The target is an antitoxin VbhA domain-containing protein from Micrococcaceae: MAGAHIEFLSVDQLKARREKLLHDAGMSYEELLDGQYTRSLNMAQYLVLDQIRGIDFLLEDYVDGYQCR

The starting design is an 87-residue minibinder: MSRREFARELAEAIIEVMQEHDPDADIDVIALIGRNGINLGVSANGKTAVYVHVFSGHVRVEPIRPKYYSLKERLKERLEEILEEYQ

Computed backbone of the complex, before any changes:
């Protein structure tokens, strides 16, 4: 049975989720990228990298010069 | 209509289109309501499928997996209809 879910997250919540993903993986973002390039990541690590990229998309306007209040 | 209600309508429309295309997929949408617009990340079965950015009266749809490339125009059209109603 197909499901659907909608979440509304703040900048701070997304940043916290990003840090938790990296912490739980025990890898930095750069290490994940290197592993993808060398095709050395396991499935769980690919999913972490995928989620990090999704978060970075969501935060795009808040990284490239956006000033927080 | 509030920006949150608008974002929810966008997300619901995305889910509808995605599930019409891929009826068995579990669709998740994460929305960030920002000062300059609304960013939506769309996942199918736990994997990112589409990025959506709504800003300044425009909709940008970026499918990132081949399975969803054909949805770019369909999503853009549907979301633009919602944007027009909001404005």
């Amino acid at each position: 049975m197909a499901g659907a879910h909608i979440e509304f997250l703040s900048v701070d919540q997304l940043k916290a989720r990003r840090e938790k993903l990296l912490h739980d993986a025990g890898m930095s973002y750069e290490e994940l990228l290197d592993g993808q390039y060398t095709r050395s990541l396991n499935m769980a690590q690919y999913l972490v990298l995928d989620q990090i990229r999704g978060i970075d998309f969501l935060l795009e306007d808040y990284v490239d010069g956006y000033q927080c209040r | 209509m509030s920006r949150r209600e608008f974002a929810r309508e966008l997300a619901e429309a995305i889910i509808e289109v995605m599930q019409e295309h891929d009826p068995d997929a579990d669709i998740d949408v994460i929305a960030l309501i920002g000062r300059n617009g609304i960013n939506l990340g769309v996942s199918a079965n736990g994997k990112t499928a589409v990025y959506v950015h709504v800003f300044s009266g425009h909709v940008r749809v970026e499918p990132i997996r081949p399975k969803y490339y054909s949805l770019k125009e369909r999503l853009k059209e549907r979301l633009e209809e919602i944007l027009e109603e909001y404005q």

The binder's first strand pairs with the target's N-terminal strand, while its first helix covers target I6 and F8. The binder's sheet also meets a target helix bearing D50, G54, F57 and L58.

All structures and outcomes here are computed predictions, not measurements. Mutations are always in the binder, and each design is compared with the reference, the best design so far.

## Position 31

Should I prioritize A31V when choosing which binders to make? No particular reason; predicted binding is unchanged. In the first strand, valine keeps alanine's backbone hydrogen bonds to target E7 and L9 and its packing on target F8. The extra methyl groups find no new partner, and the starting design remains the reference.

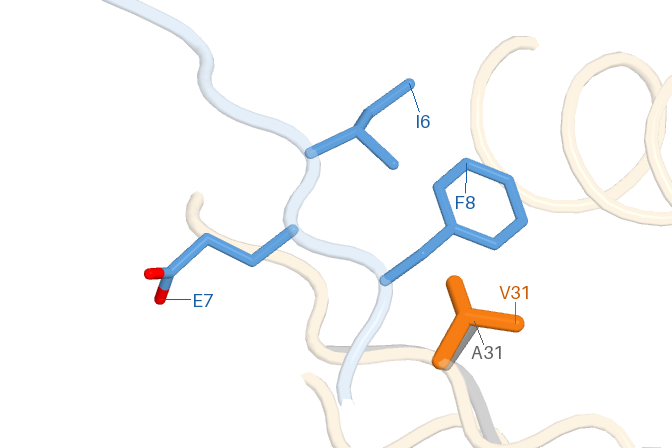
A31V beside target I6, E7 and F8, with the old side chain gray, the new one orange and target residues blue. These views use one predicted model apiece and draw its polar contacts as dashes; the description keeps to bonds found in a majority of the models.

## Position 48

Is binding lost with T48S? No, it is predicted to improve. Serine, in the third strand, keeps threonine's backbone and side-chain hydrogen bonds to target D50. Elsewhere, binder F55 gains contact with target V63, and binder L32 loses target Y62. Dropping a methyl may let the sheet settle differently, but the contacts offer no clear explanation. T48S is carried into the reference.

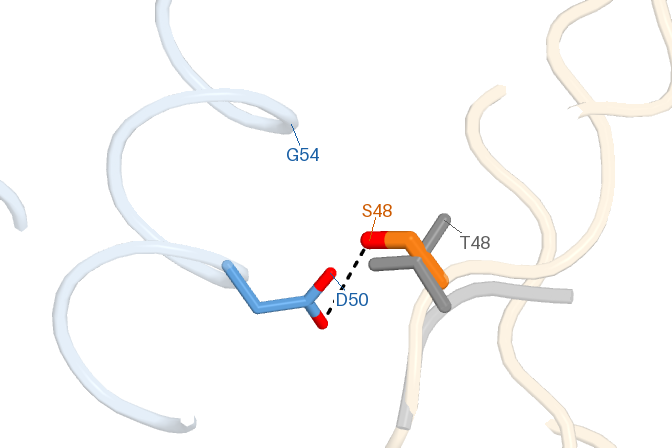
T48S with target D50 and G54.

## Position 40

What is the predicted effect of L40F on binding? Neutral. Either side chain at this second-strand position only grazes target F57 and L58. Binder Q19 loses its hydrogen bond to target G3, and binder R65 its salt bridge to target D50, suggesting that neither is essential.

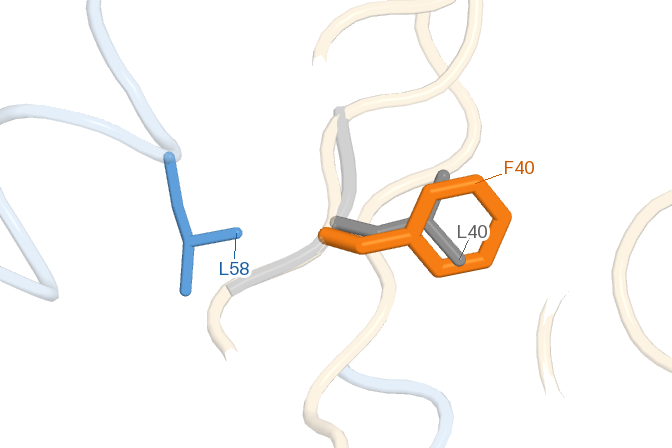
L40F near target L58.

## Positions 8, 12 and 19

Should I prioritize R8M, E12Q and Q19K together? Not especially; modelled binding stays level. All lie in the first helix. Methionine adds target I6 to arginine's contact with target F8, while position 12 still only brushes I6. Lysine shifts position 19's hydrogen bond from the backbone of target G3 to that of A2.

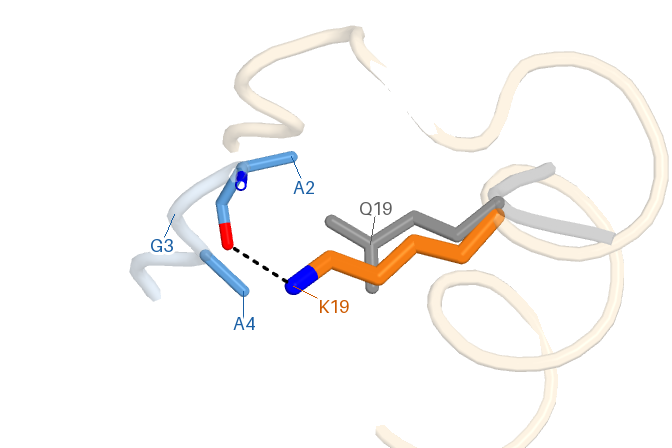
Q19K with target A2, G3 and A4.

## Positions 4, 7 and 30

Is binding lost with R4S, A7K and I30P? Yes, predicted binding declines. In the first helix, serine gives up target F8, as does the unmutated binder R8, although K7 maintains contact. In the first strand, proline retains target L58 but loses L9. Binder L32 picks up target L58, while binder Q19 and F55 lose their partners.

Thinner cover over target F8 could be responsible, as could proline, whose ring and missing amide hydrogen suit strands poorly. This design cannot separate the two.

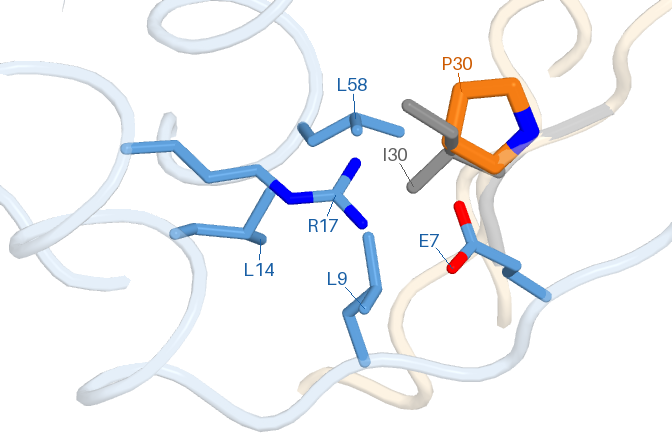
I30P among target E7, L9, L14, R17 and L58.

## Positions 8, 25 and 26

What do R8M, A25G and D26E do to predicted binding? Nothing. Methionine again spans target I6 and F8. In the loop before the first strand, position 25 stays peripheral, and glutamate loses aspartate's hydrogen bond to target G3. Binder F55 also leaves target V63, which casts doubt on that contact as the source of the T48S gain.

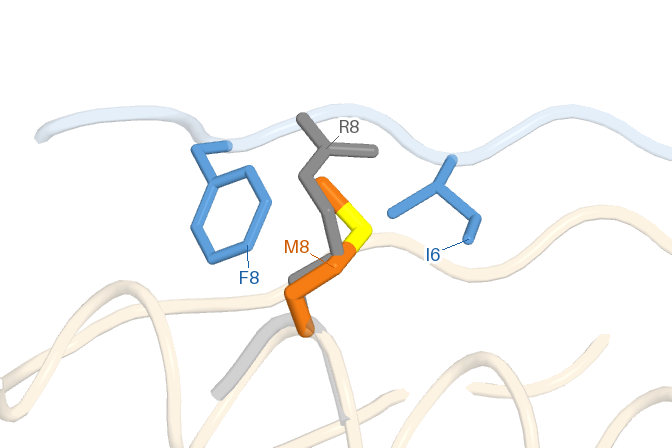
R8M with target I6 and F8.

## Positions 4, 29 and 46

Should I prioritize R4M, V29K and G46N? No, deprioritize them; predicted binding falls sharply. No reliable bound arrangement emerges, so new contacts cannot be read. In the reference, R4 rests on target F8, V29 pairs its backbone with target H5 and E7, and loop residue G46 skims target L47 and D50. A charge in the pairing strand or the loss of a flexible glycine might be disruptive, but neither is tested alone.

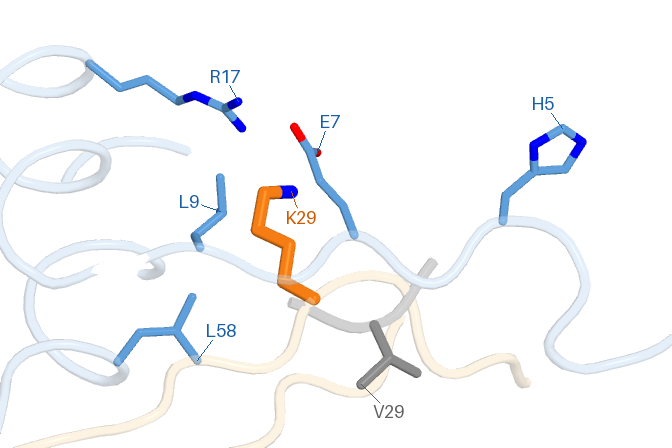
V29K with target H5, E7, L9, R17 and L58.

## Positions 26, 27 and 83

Is binding lost with D26E, I27V and L83K? No, it is expected to hold. Here glutamate keeps the hydrogen bond to target G3 and also packs against it. Valine, a good strand former like isoleucine, preserves backbone pairing with target G3 and H5. Position 83, in the second helix, has no lasting target contact either way.

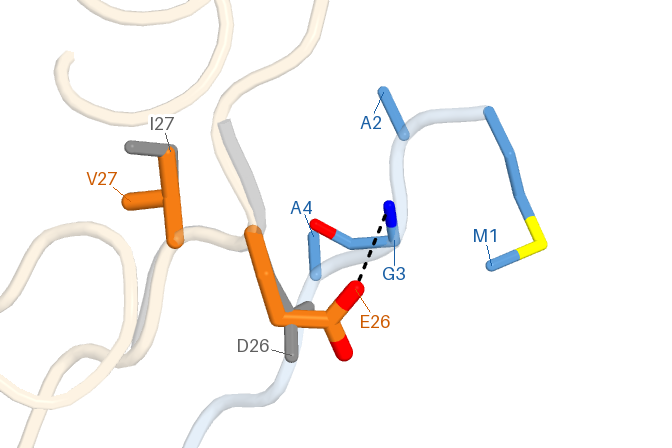
I27V and D26E with target M1, A2, G3 and A4.

## Position 30

What is the modelled effect of I30T on binding? Neutral. Threonine retains isoleucine's packing on target L9 and L58, and adds packing and a hydrogen bond with target E7. Unlike proline, it keeps a normal backbone and a branched shape that suits strands. The polar contact may just offset the reduced hydrophobic surface.

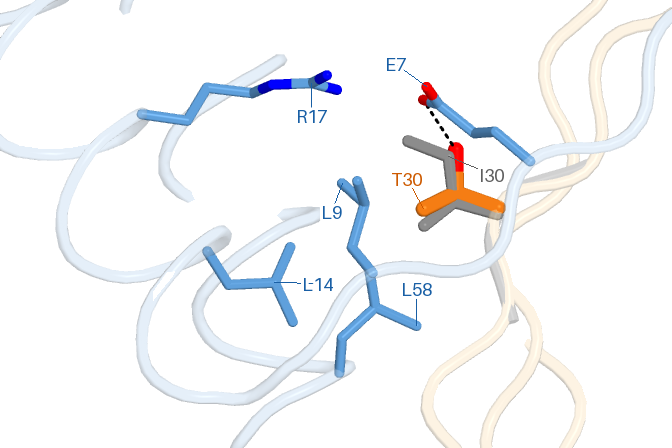
I30T among target E7, L9, L14, R17 and L58.

## Positions 29, 31 and 60

Should I prioritize V29L, A31V and R60E? There is no particular reason; computed binding is similar. L29 and V31 preserve backbone pairing with target H5, E7 and L9, so position 29 accepts another aliphatic residue. Position 60, in the fourth strand, hardly reaches target R69 with either charge. Binder Q19, H53 and F55 shed contacts at no evident cost.

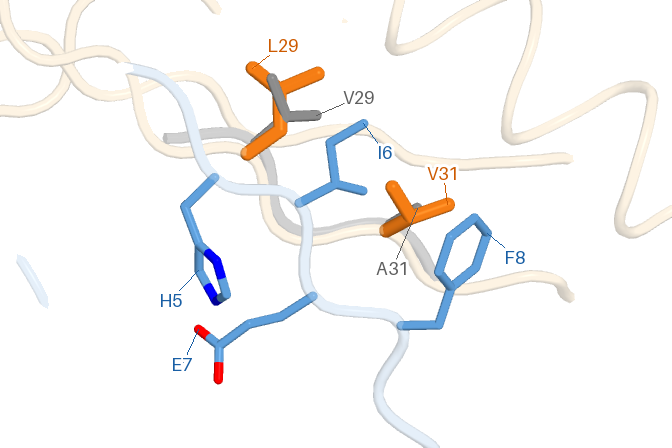
A31V and V29L along target H5, I6, E7 and F8.

## Positions 4, 8 and 60

Is binding lost with R4M, R8Q and R60Y? No, the prediction is that it is preserved. Methionine and glutamine both lie against target F8 as the arginines did, suggesting that the ring needs side-chain length more than positive charge. Tyrosine gives up the faint contact with target R69. R4M now seems an unlikely sole cause of its earlier design's decline.

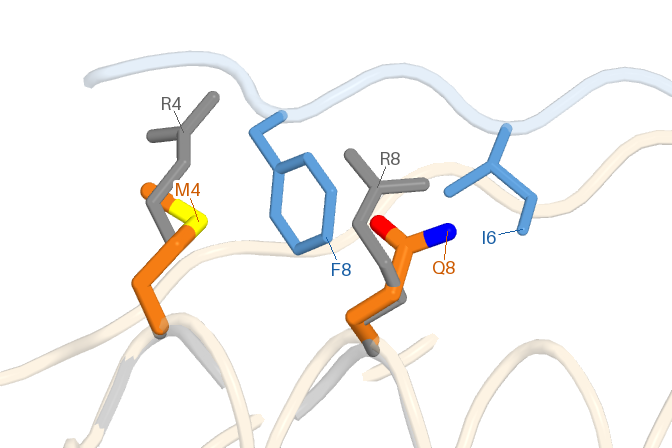
R8Q and R4M with target I6 and F8.

## Position 51

How does Y51W affect predicted binding? Negligibly. Tyrosine in the third strand covers target G54 and F57, where glycine's lack of a side chain leaves room for a ring. Tryptophan does the same and also reaches target R53, without apparent benefit.

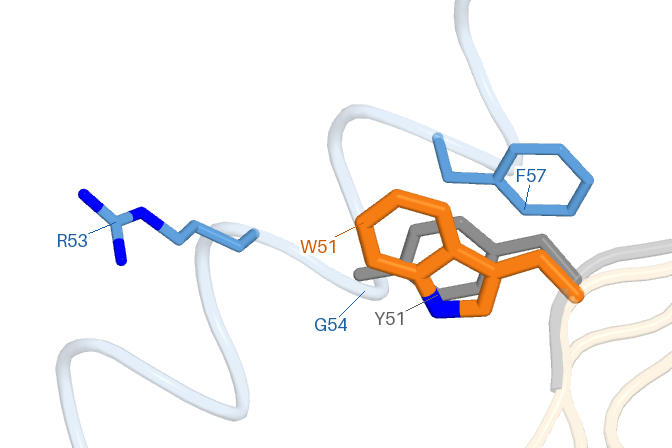
Y51W against target R53, G54 and F57.

## Position 25

Should I prioritize A25I? Not particularly; expected binding is unchanged. Isoleucine, like alanine and glycine, merely grazes target A2 and G3. This loop position seems to have no pocket to fill.

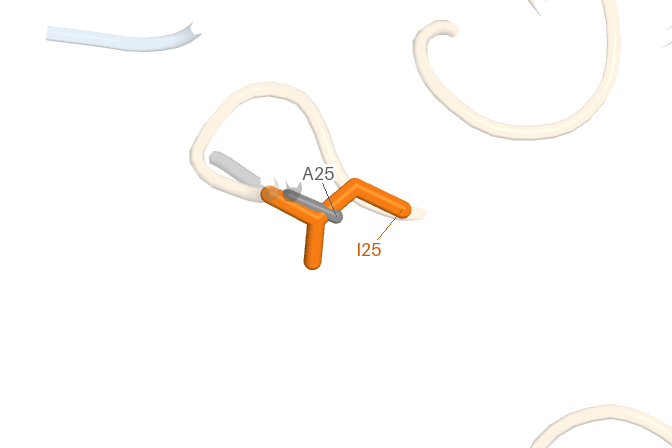
A25I, with no target residue near enough to be drawn.

## Positions 4, 25 and 29

Is binding lost with R4Y, A25M and V29Y? Yes, predicted binding drops steeply. The complex is too uncertain to show what becomes of the packing on target F8 or the pairing with target H5 and E7.

Position 25 has been permissive, and both steep declines involve position 29. Perhaps it accommodates valine or leucine but not a charge or a bulky ring. That remains an inference, especially as R4Y is untested elsewhere.

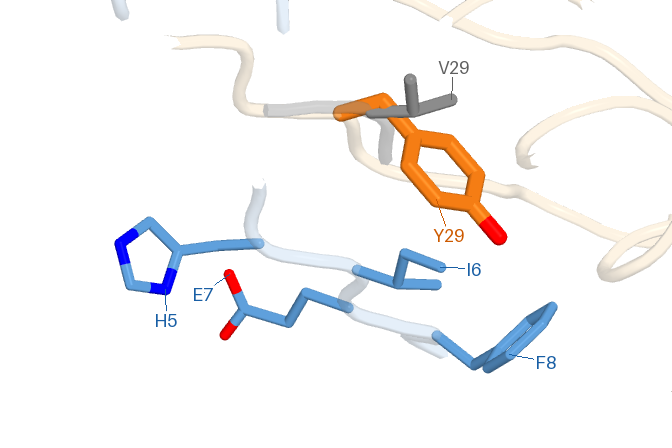
V29Y with target H5, I6, E7 and F8.

## Positions 31, 32 and 60

What is the predicted effect of A31V, L32R and R60D? Positive. In the first strand, L32 packs on target S10, V11, L14 and L59. Arginine keeps L14, trades the others for target L58, and hydrogen bonds to the backbones of target L58 and E60. Binder N39 gains a hydrogen bond to the backbone of target F57, while binder Q19 and H53 lose contacts with target G3 and F57. Valine keeps alanine's contacts, and D60 has no steady partner.

Arginine suits the end of a helix, where its stem can pack and its positive tip can meet free carbonyls. Since A31V with R60E was neutral, L32R is the likeliest contributor, though it is not isolated. All three mutations join the reference.

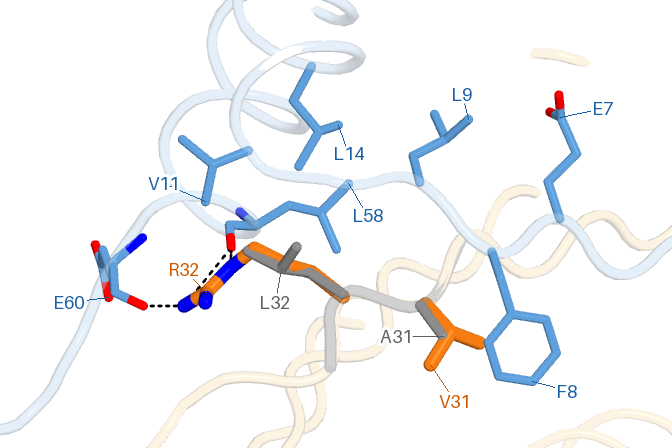
L32R and A31V with target residues including F8, L14, L58 and E60.

## Positions 40, 51 and 55

Should I prioritize L40F, Y51W and F55Y? Nothing argues for it; predicted binding matches the new reference. Position 40 stays marginal, tryptophan again adds target R53, and third-strand position 55 now makes no stable contact with either ring. Larger aromatics seem to offer little on this face.

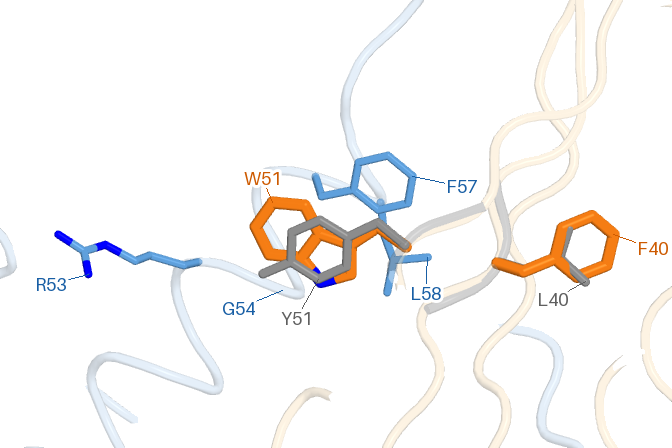
Y51W and L40F with target R53, G54, F57 and L58.

## Positions 27, 52 and 85

Is binding lost with I27V, V52I and E85L? No, modelled binding is maintained. Valine keeps the backbone bonds to target G3 and H5. Position 52 in the third strand still only brushes target F57, and position 85 in the second helix stays out of the interface. Binder Q19 regains target G3 to no clear advantage.

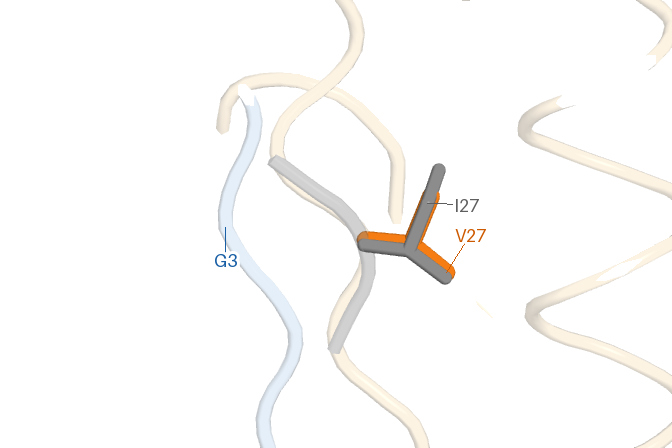
I27V beside target G3.

## Positions 4, 28 and 40

What is the computed effect of R4K, D28N and L40N on binding? Neutral. Lysine's long stem replaces arginine's on target F8. The asparagines remain as peripheral as their predecessors, N28 near target H5 and N40 near target F57 and L58. Binder Y51 adds a hydrogen bond to the backbone of target G54.

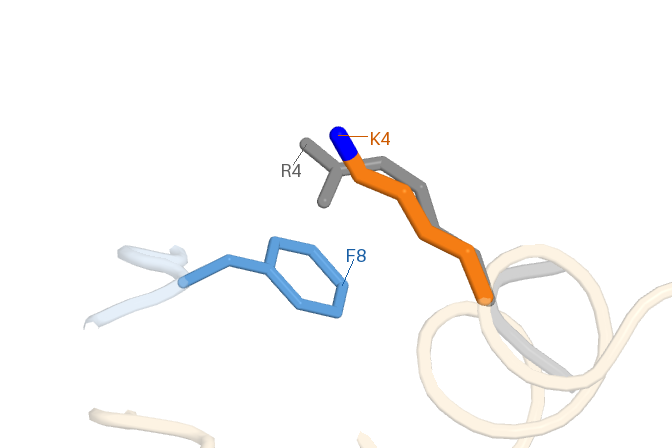
R4K against target F8.

## Positions 28, 53 and 65

Should I prioritize D28E, H53F and R65Q? No particular reason; predicted binding is about the same. Glutamate reaches far enough to pack on target H5 but brings its charge near the similarly charged target E7. In the third strand, phenylalanine adds target F57 to histidine's contact with target Y62. Glutamine removes a loop's salt bridge to target D50, while binder Y51 again bonds to target G54. Gains and losses may cancel.

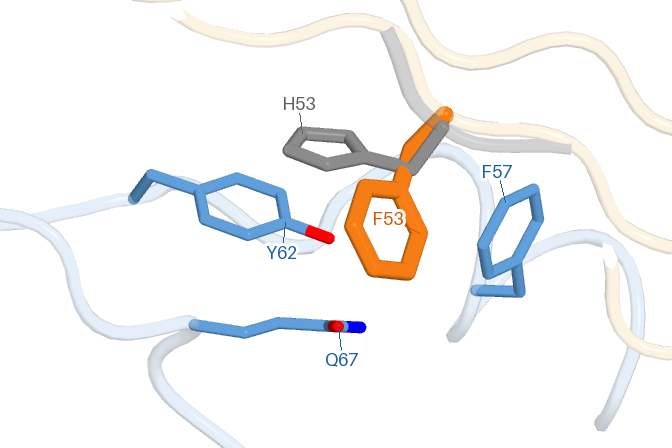
H53F with target F57, Y62 and Q67.

The best design overall carries A31V, L32R, T48S and R60D, with a confidently modelled interface and better predicted binding than the start: MSRREFARELAEAIIEVMQEHDPDADIDVIVRIGRNGINLGVSANGKSAVYVHVFSGHVDVEPIRPKYYSLKERLKERLEEILEEYQ

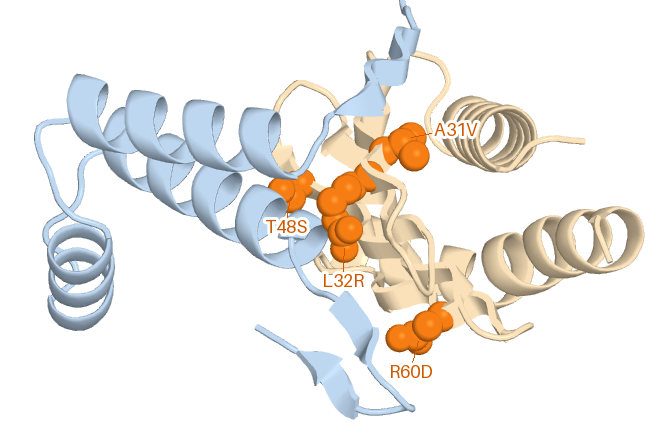
The whole final complex, with the target pale blue, the binder pale orange and side chains that differ from the start as orange spheres.

The predictions favor a binder that pairs with the target's N-terminal strand through the backbones of positions 27, 29 and 31, with modest aliphatic side chains there. Isoleucine or threonine at 30 covers target L9 and L58. The binder's first helix should shelter target I6 and F8, and long side chains at 4 and 8 serve whether charged or not.

Against the target helix, the predictions favor serine at 48 for target D50 and an aromatic at 51 over target G54 and F57. They probably also favor arginine at 32, which joins binder N39 in bonding to the backbone at the helix end. Extra bulk at 25, 40 or 51 brings no predicted gain. Lysine or tyrosine at 29, proline at 30 and serine at 4 are best avoided, with the caution that each appears only alongside other mutations.